# Designing a minibinder against a PTS EIIA protein

Target, a Lentilactobacillus PTS EIIA type-2 domain-containing protein (possibly one domain of it): MKLMNEDSVIFAEKQYTKRELFESVCNQLAKSRVLSDASEVVKQLLEREEISDTRIDDLIAMPHCESSAVIFPKIILVNCRKFPIFWDHDVMVTGIVFLFIPTSDSDEIKEIPHFVKKLADPNVTKELFESNNRTQFIADVHLFERR

Starting binder, 90 residues: MSEREERERERENLRRFLRWIRRQIEDLLEYLARRAGSSPPERRRRVRRLRERGEEVIEELIREDEDIGRAVRFLARLERALREELEELS

This is the structural model for those sequences.
Amino acid sequence: MKLMNEDSVIFAEKQYTKRELFESVCNQLAKSRVLSDASEVVKQLLEREEISDTRIDDLIAMPHCESSAVIFPKIILVNCRKFPIFWDHDVMVTGIVFLFIPTSDSDEIKEIPHFVKKLADPNVTKELFESNNRTQFIADVHLFERR
Amino acid sequence: MSEREERERERENLRRFLRWIRRQIEDLLEYLARRAGSSPPERRRRVRRLRERGEEVIEELIREDEDIGRAVRFLARLERALREELEELS
């Protein structure tokens, strides 16, 4: 299972709460058998968010979890520029990077550091998450992957 | 862009991500320490050992900065330990 594929790229076309987004993403991943239990992973993601802020910069959040319910490591990119998501008290985000980490080791986990290192570039995240169009966002992610 | 400039940019990007990992680790360790304050001695010792290991990992991340795979795996290990300790504390 590839760490990231076409199903890993989501452009939000409606307003979500944080919980609704977590549910939508995790249900999708359960259907594709990346997760064995969507509701358990949603619970774990929310429990982590209650401990402290997972934002990597002002507008980009990186919710993450390690779980036995994660079958394959996965990264999901969500562009929510059109409908920013309330992330904390007074803070809205326009980009979200999910990290799903299994409890067992796998060759695919070794790719996470390479991918995340590229995402730590603020110029890359600005290009990806300032897109206000689904087609443009998907094209930008494809270009980013080739870098 | 020259190869030198590209390598310098990659190092800065790596350091930015390592600072984020460090924050996640520190926040989880602080939370675990607060929750374990009233726990039986064995659990308090287990949490203390996690704190000590986490401080070592954070120091390594600051000095080395070249292999974030270790940092990601340690963060995952801490999140697993968090769930286990919270389940035992509840």

The site combines the target's nonpolar I51, I56, M62 and P113 with polar residues such as R48, H64 and E66. Binder helix 1 runs past target A120, the loop from S52 to D58, and I51. Binder helix 3 meets target P113, H64 and E66.

All structures and binding effects here are computed, not measured. Each round makes swaps in the binder and compares the variant with the current lead, the best design up to that point.

## Round 1: E10Q/Y31S

What happens to binding when the binder carries E10Q/Y31S?

Result: Predicted binding deteriorates sharply, and the starting design remains the current lead.

Both positions lie in helix 1. Binder Y31 rests on target I51, while E10 only grazes target K117. The variant cannot be placed reliably, so its contacts are unknown. Serine is probably too small to cover I51, but the two swaps are not tested apart.

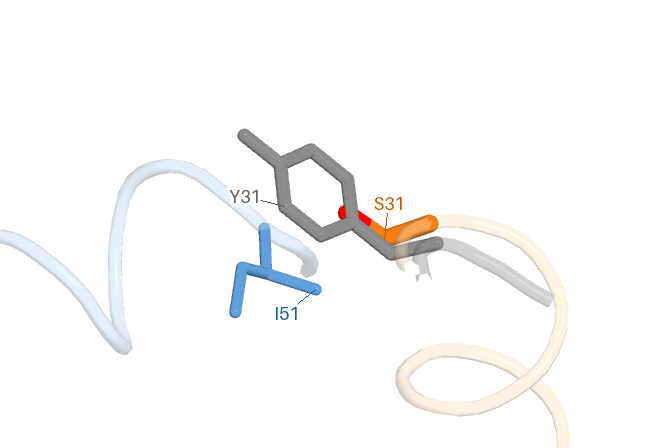
Y31S beside target I51, with the old side chain in gray, the new one in orange and the target in blue. Only one of the repeated predictions is pictured each time, with dashes for its possible hydrogen bonds; the text counts only contacts that most of the models share.

## Round 2: L14I/L82V

A quick check on L14I/L82V: gain, loss, or wash?

Result: A predicted gain, and both swaps are carried forward.

In helix 1, binder L14 has no lasting contact, whereas I14 lies against target K117. In helix 3, shortening L82 to valine nearly removes its contact with target I51. Isoleucine may suit the hydrocarbon stem of the lysine, though neither swap can be credited alone.

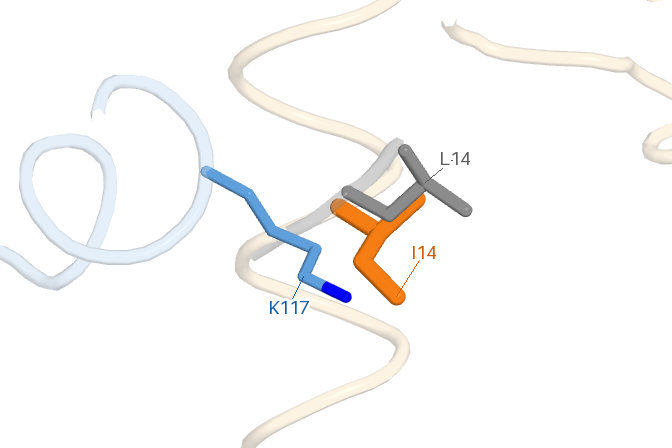
L14I beside target K117.

## Round 3: Q24L/E87T

Is Q24L/E87T positive, negative, or null for affinity?

Result: Strongly negative in the prediction, so the current lead stays.

Binder Q24, in helix 1, hydrogen-bonds to target R48 and lies against H64. Leucine cannot form that bond and only brushes the area. Binder W20 also loses its contacts with target T54 and H64. In helix 3, T87 removes a like-charge approach to target E40, which should be harmless, making Q24L the likelier cause.

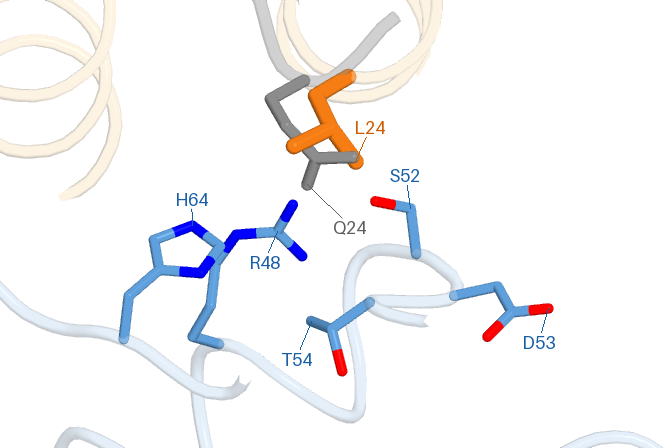
Q24L among target R48, S52, D53, T54 and H64.

## Round 4: W20Q/R23W/I68S

In the model, does W20Q/R23W/I68S tighten or loosen the complex?

Result: It loosens the modelled complex greatly, and the swaps are dropped.

In the current lead, helix 1 residues W20 and R23 hydrogen-bond to the backbone of the target loop from D53 to R55, and W20 covers target I56, M62 and H64. Binder I68, in helix 3, meets target P113 and K117. The variant has no dependable placement. Disturbing both patches at once may be too much, but no single swap can be blamed.

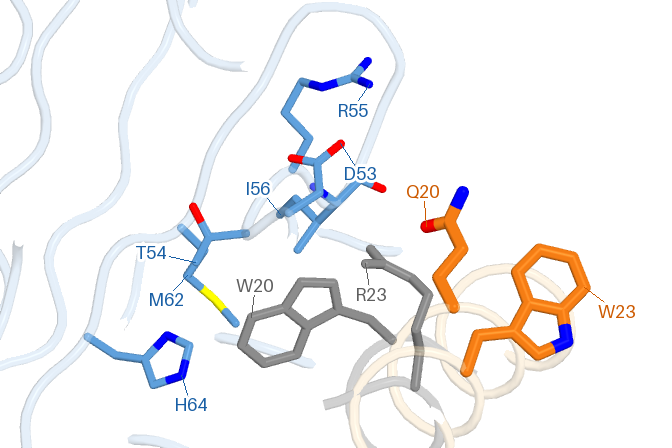
W20Q and R23W near target D53, T54, R55, I56, M62 and H64.

## Round 5: I68V/E79I

Does I68V/E79I weaken or strengthen the association with the target?

Result: It strengthens the predicted association, and this variant becomes the current lead.

Both swaps are in helix 3. Binder V68 keeps the contact with target P113 but loses K117. E79 forms a salt bridge with target R48 and a hydrogen bond with H64; I79 instead nestles against target H64, C65 and E66. The salt bridge appears dispensable, perhaps because burying a charge costs it favorable interactions with water. The contribution of V68 is unresolved.

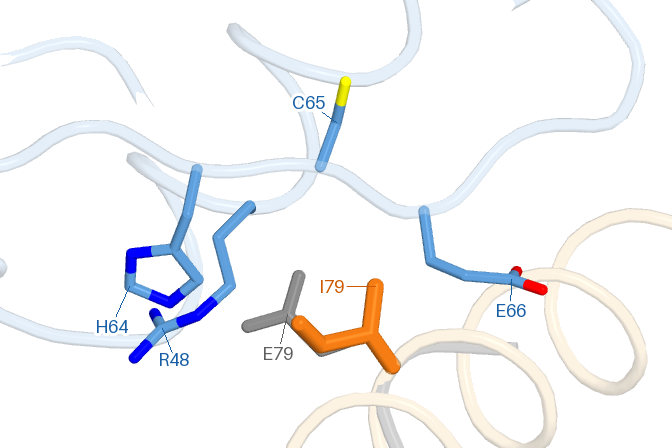
E79I near target R48, H64, C65 and E66.

## Round 6: E66D/R70E

How does binding respond to E66D/R70E?

Result: Binding is predicted to stay about level, and neither swap is kept.

Binder E66, a loop residue distinct from target E66, has no lasting contact, and D66 merely grazes target K117. Position 70 in helix 3 stays clear of the target with either charge, which probably explains the indifference.

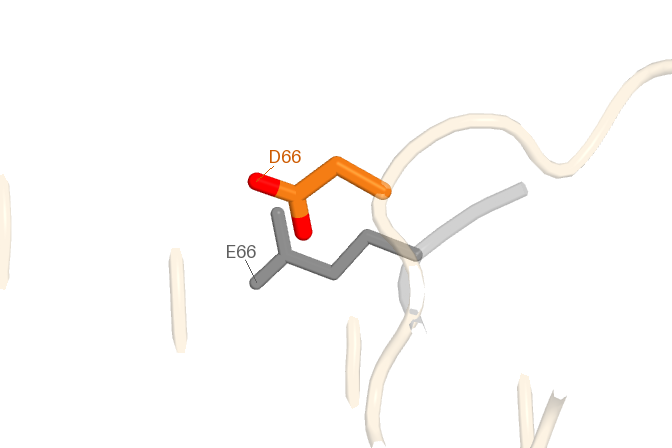
E66D in the binder, with no target residue near enough to draw.

## Round 7: R43A/I79S

Is R43A/I79S a gain, a loss, or a wash?

Result: A computed gain, and both swaps join the current lead.

Position 43, in helix 2, makes no stable contact before or after. At 79, serine trades isoleucine's packing for hydrogen bonds to target R48 and H64. Helix 1 adjusts too: binder F17 gains target M62 and A120, while W20 loses T54 and H64. A small hydroxyl may satisfy this polar spot without burying a charge, although R43A could also contribute.

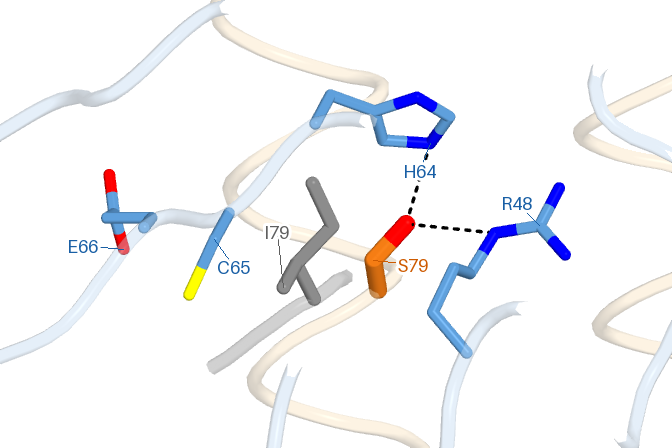
I79S near target R48, H64, C65 and E66.

## Round 8: E66D/R73I

Would you rate E66D/R73I positive, negative, or null for affinity?

Result: Null, most likely, by the prediction; the current lead stays.

Binder D66 makes no lasting contact. In helix 3, R73 rests on target I109, whereas I73 reaches the nonpolar I101, I112 and P113. That looks like a good chemical match, but binder I14, F17 and V68 lose contacts with target K117, M62 and V116 respectively, possibly cancelling the benefit.

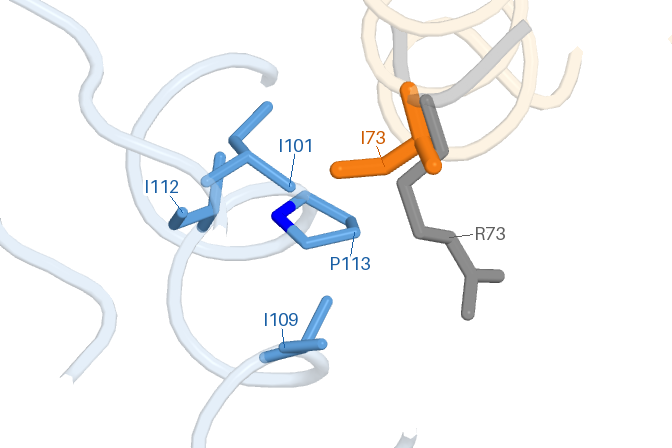
R73I among target I101, I109, I112 and P113.

## Round 9: W20R/E66D/R73I

Does W20R/E66D/R73I tighten or loosen the modelled complex?

Result: It tightens the modelled complex, and all three swaps are carried forward.

Binder W20 lies on target R55, I56 and M62 and hydrogen-bonds to the R55 backbone. R20 keeps I56, adds D57 and forms a salt bridge with D58, despite approaching the like-charged R55. Binder F17 gains target L119, I73 sits on I112 and P113, and D66 grazes K117.

Only W20R separates this variant from round 8, so it earns the credit in this background. Arginine plausibly suits the loop by laying its stem on I56 and offering its charge to D58.

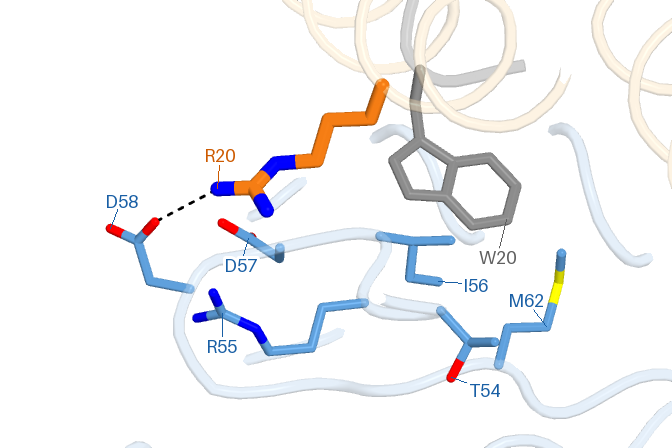
W20R beside target T54, R55, I56, D57, D58 and M62.

## Round 10: R16L/L75F

Is the association weaker or stronger with R16L/L75F?

Result: It is predicted to be much weaker, and both swaps are dropped.

In helix 1, binder R16 only skims target P122, and L16 has no lasting contact. In helix 3, position 75 touches target H64 as either leucine or phenylalanine. However, binder Q24 loses its hydrogen bond to target R48 and its contact with T54, and F17 loses L119. The larger ring may push the interface out of register, though R16L cannot be excluded.

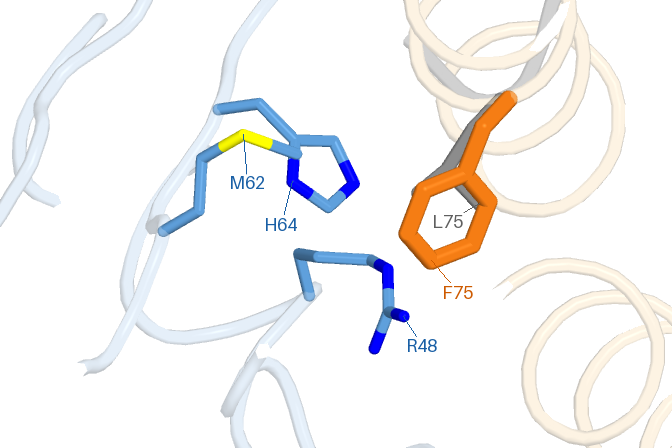
L75F near target R48, M62 and H64.

## Round 11: D65G/R70E

What happens to binding with D65G/R70E?

Result: Predicted binding holds roughly steady, and the current lead stays.

Neither binder loop position 65 nor helix 3 position 70 engages the target, before or after. The added flexibility and altered charges seem too peripheral to matter.

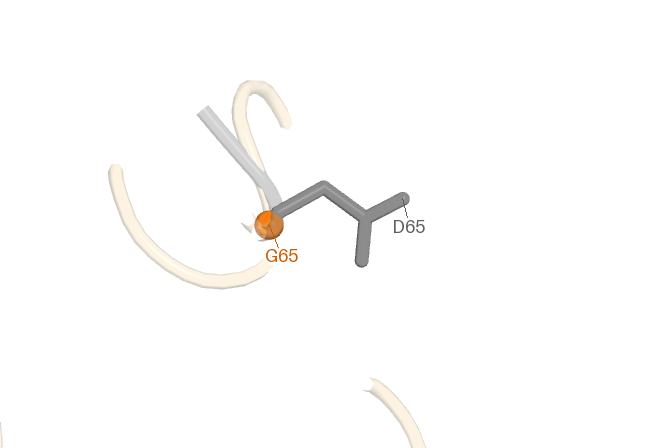
D65G, with no target residue close enough to show.

## Round 12: G37E/R70E

Gain, loss, or wash for G37E/R70E?

Result: A predicted wash, so neither swap is kept.

Glutamate usually suits a helix better than glycine, but position 37 in helix 1 stays off the target, as does 70. Binder I73 loses its contact with target P113 at no evident cost.

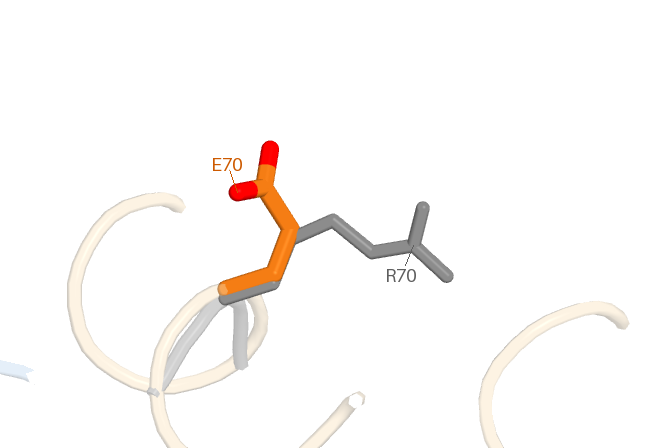
R70E, with no target residue in drawing range.

## Round 13: L28E/R83G

Is the effect of L28E/R83G on affinity positive, negative, or null?

Result: Most likely null in the model, and the current lead stays.

In helix 1, binder E28 preserves leucine's packing on target R48 and I51 and adds a salt bridge to R48. In helix 3, G83 gives up arginine's contact with target Q44 and its hydrogen bond to the target E66 backbone. Binder E87 gains a salt bridge with target K43. Gains and losses may offset each other, or each may be small.

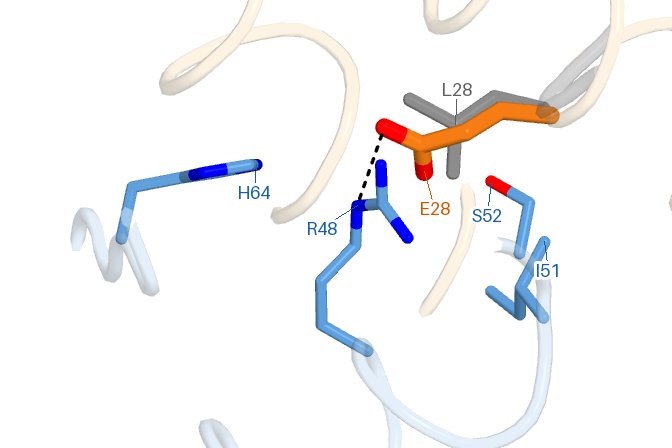
L28E near target R48, I51, S52 and H64.

## Round 14: F17M/R70E

In the model, is the complex tighter or looser with F17M/R70E?

Result: Neither; the modelled complex is about as tight, and the swaps are not kept.

Binder F17, in helix 1, spans target I56, L119 and A120, while M17 retains only A120. Binder I14 now touches A120 too, and N13 hydrogen-bonds to its backbone, which may compensate. E70, unlike R70, just brushes target P113.

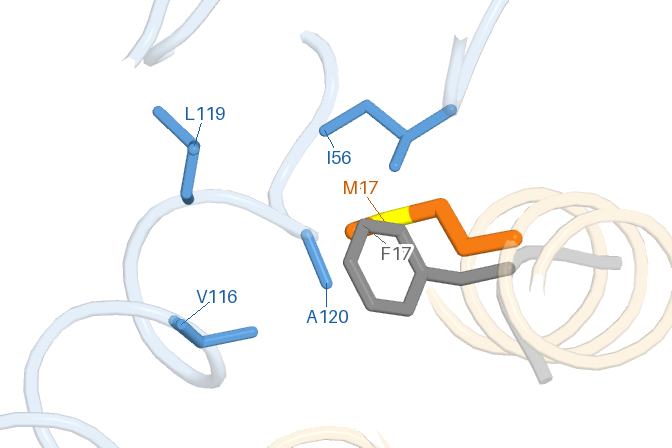
F17M near target I56, V116, L119 and A120.

## Round 15: F17M/E30D

Does F17M/E30D weaken or strengthen the association?

Result: It is predicted to do neither, and the current lead stays.

Position 30 in helix 1 has no stable contact as either acid. Binder M17 again gives up target I56 and L119, while N13 and I14 close in on A120. The repeat suggests that methionine drives this rearrangement.

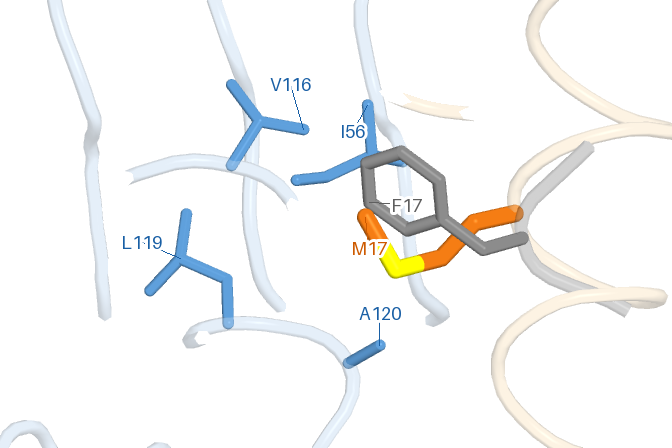
F17M with target I56, V116, L119 and A120.

## Round 16: F17M/G37E/E60A

What becomes of binding when the binder carries F17M/G37E/E60A?

Result: Predicted binding stays about level, and none of the swaps is kept.

Binder positions 37 in helix 1 and 60 in helix 2 remain off the target. M17 produces the same shift toward target A120, so an aromatic ring does not appear essential at 17.

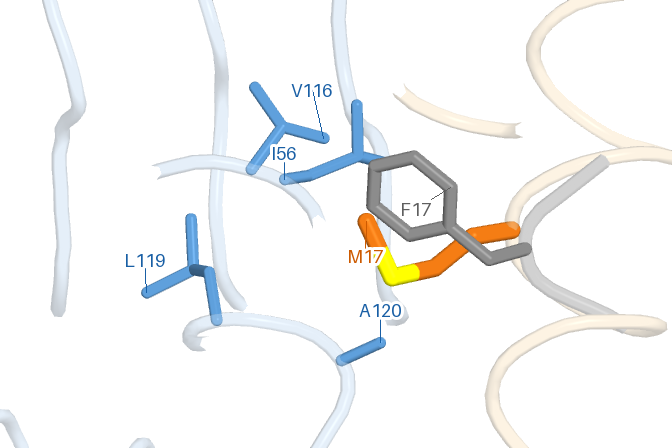
F17M beside target I56, V116, L119 and A120.

## Round 17: A33E/R70E

A quick check on A33E/R70E: gain, loss, or wash?

Result: A computed wash, and the current lead stays.

Binder position 33 in helix 1 makes no lasting contact either way, and E70 only skims target P113. Binder E87 no longer sits near the like-charged target E47, with no apparent benefit.

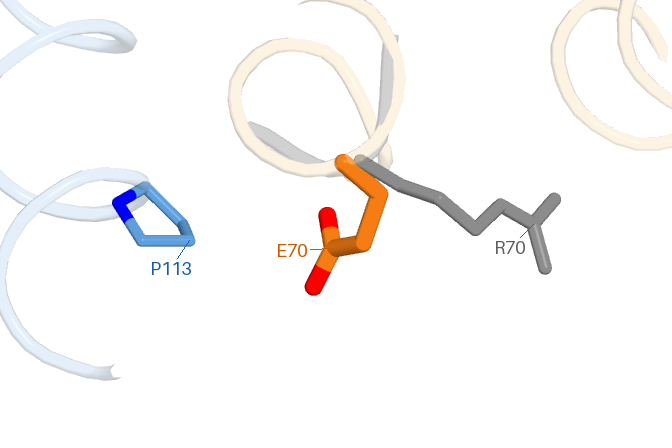
R70E beside target P113.

## The final design

The best design overall comes from round 9 and is predicted to bind far better than the start, with a confidently modelled interface. It carries L14I/W20R/R43A/E66D/I68V/R73I/E79S/L82V.

Final binder: MSEREERERERENIRRFLRRIRRQIEDLLEYLARRAGSSPPEARRRVRRLRERGEEVIEELIREDDDVGRAVIFLARLSRAVREELEELS

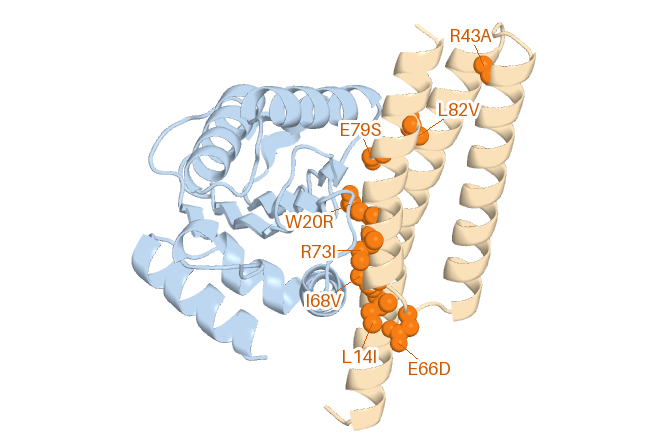
The whole final complex, with the target pale blue, the binder pale orange and the side chains that differ from the start as orange spheres.

## What this target wants from a binder

Along binder helix 1, the predictions favor a nonpolar residue at 17, phenylalanine or methionine, against target A120. They favor arginine at 20 for target I56 and D58, and glutamine at 24 to hydrogen-bond with R48 and the R55 backbone. Target I51 is covered by binder Y31 and by position 28, where glutamate can pack much as leucine does.

Along helix 3, binder V68, V72 and I73 give nonpolar cover to target M62, I112, P113 and V116, while L75 and A76 meet H64. Binder R77 and R80 form salt bridges with target E66, though neither is varied here. The models favor designs with an uncharged residue at 79, even though serine's hydrogen bonds there do not persist in the final complex.

The predictions argue against shrinking Y31, making Q24 nonpolar, enlarging L75 or replacing R16 with leucine, and against W20Q/R23W/I68S as a set. Each warning comes from combined swaps, so individual blame is uncertain. The changes tried at binder positions 30, 33, 37, 60, 65 and 70, which lie off or at the edge of the interface, bring no clear predicted benefit.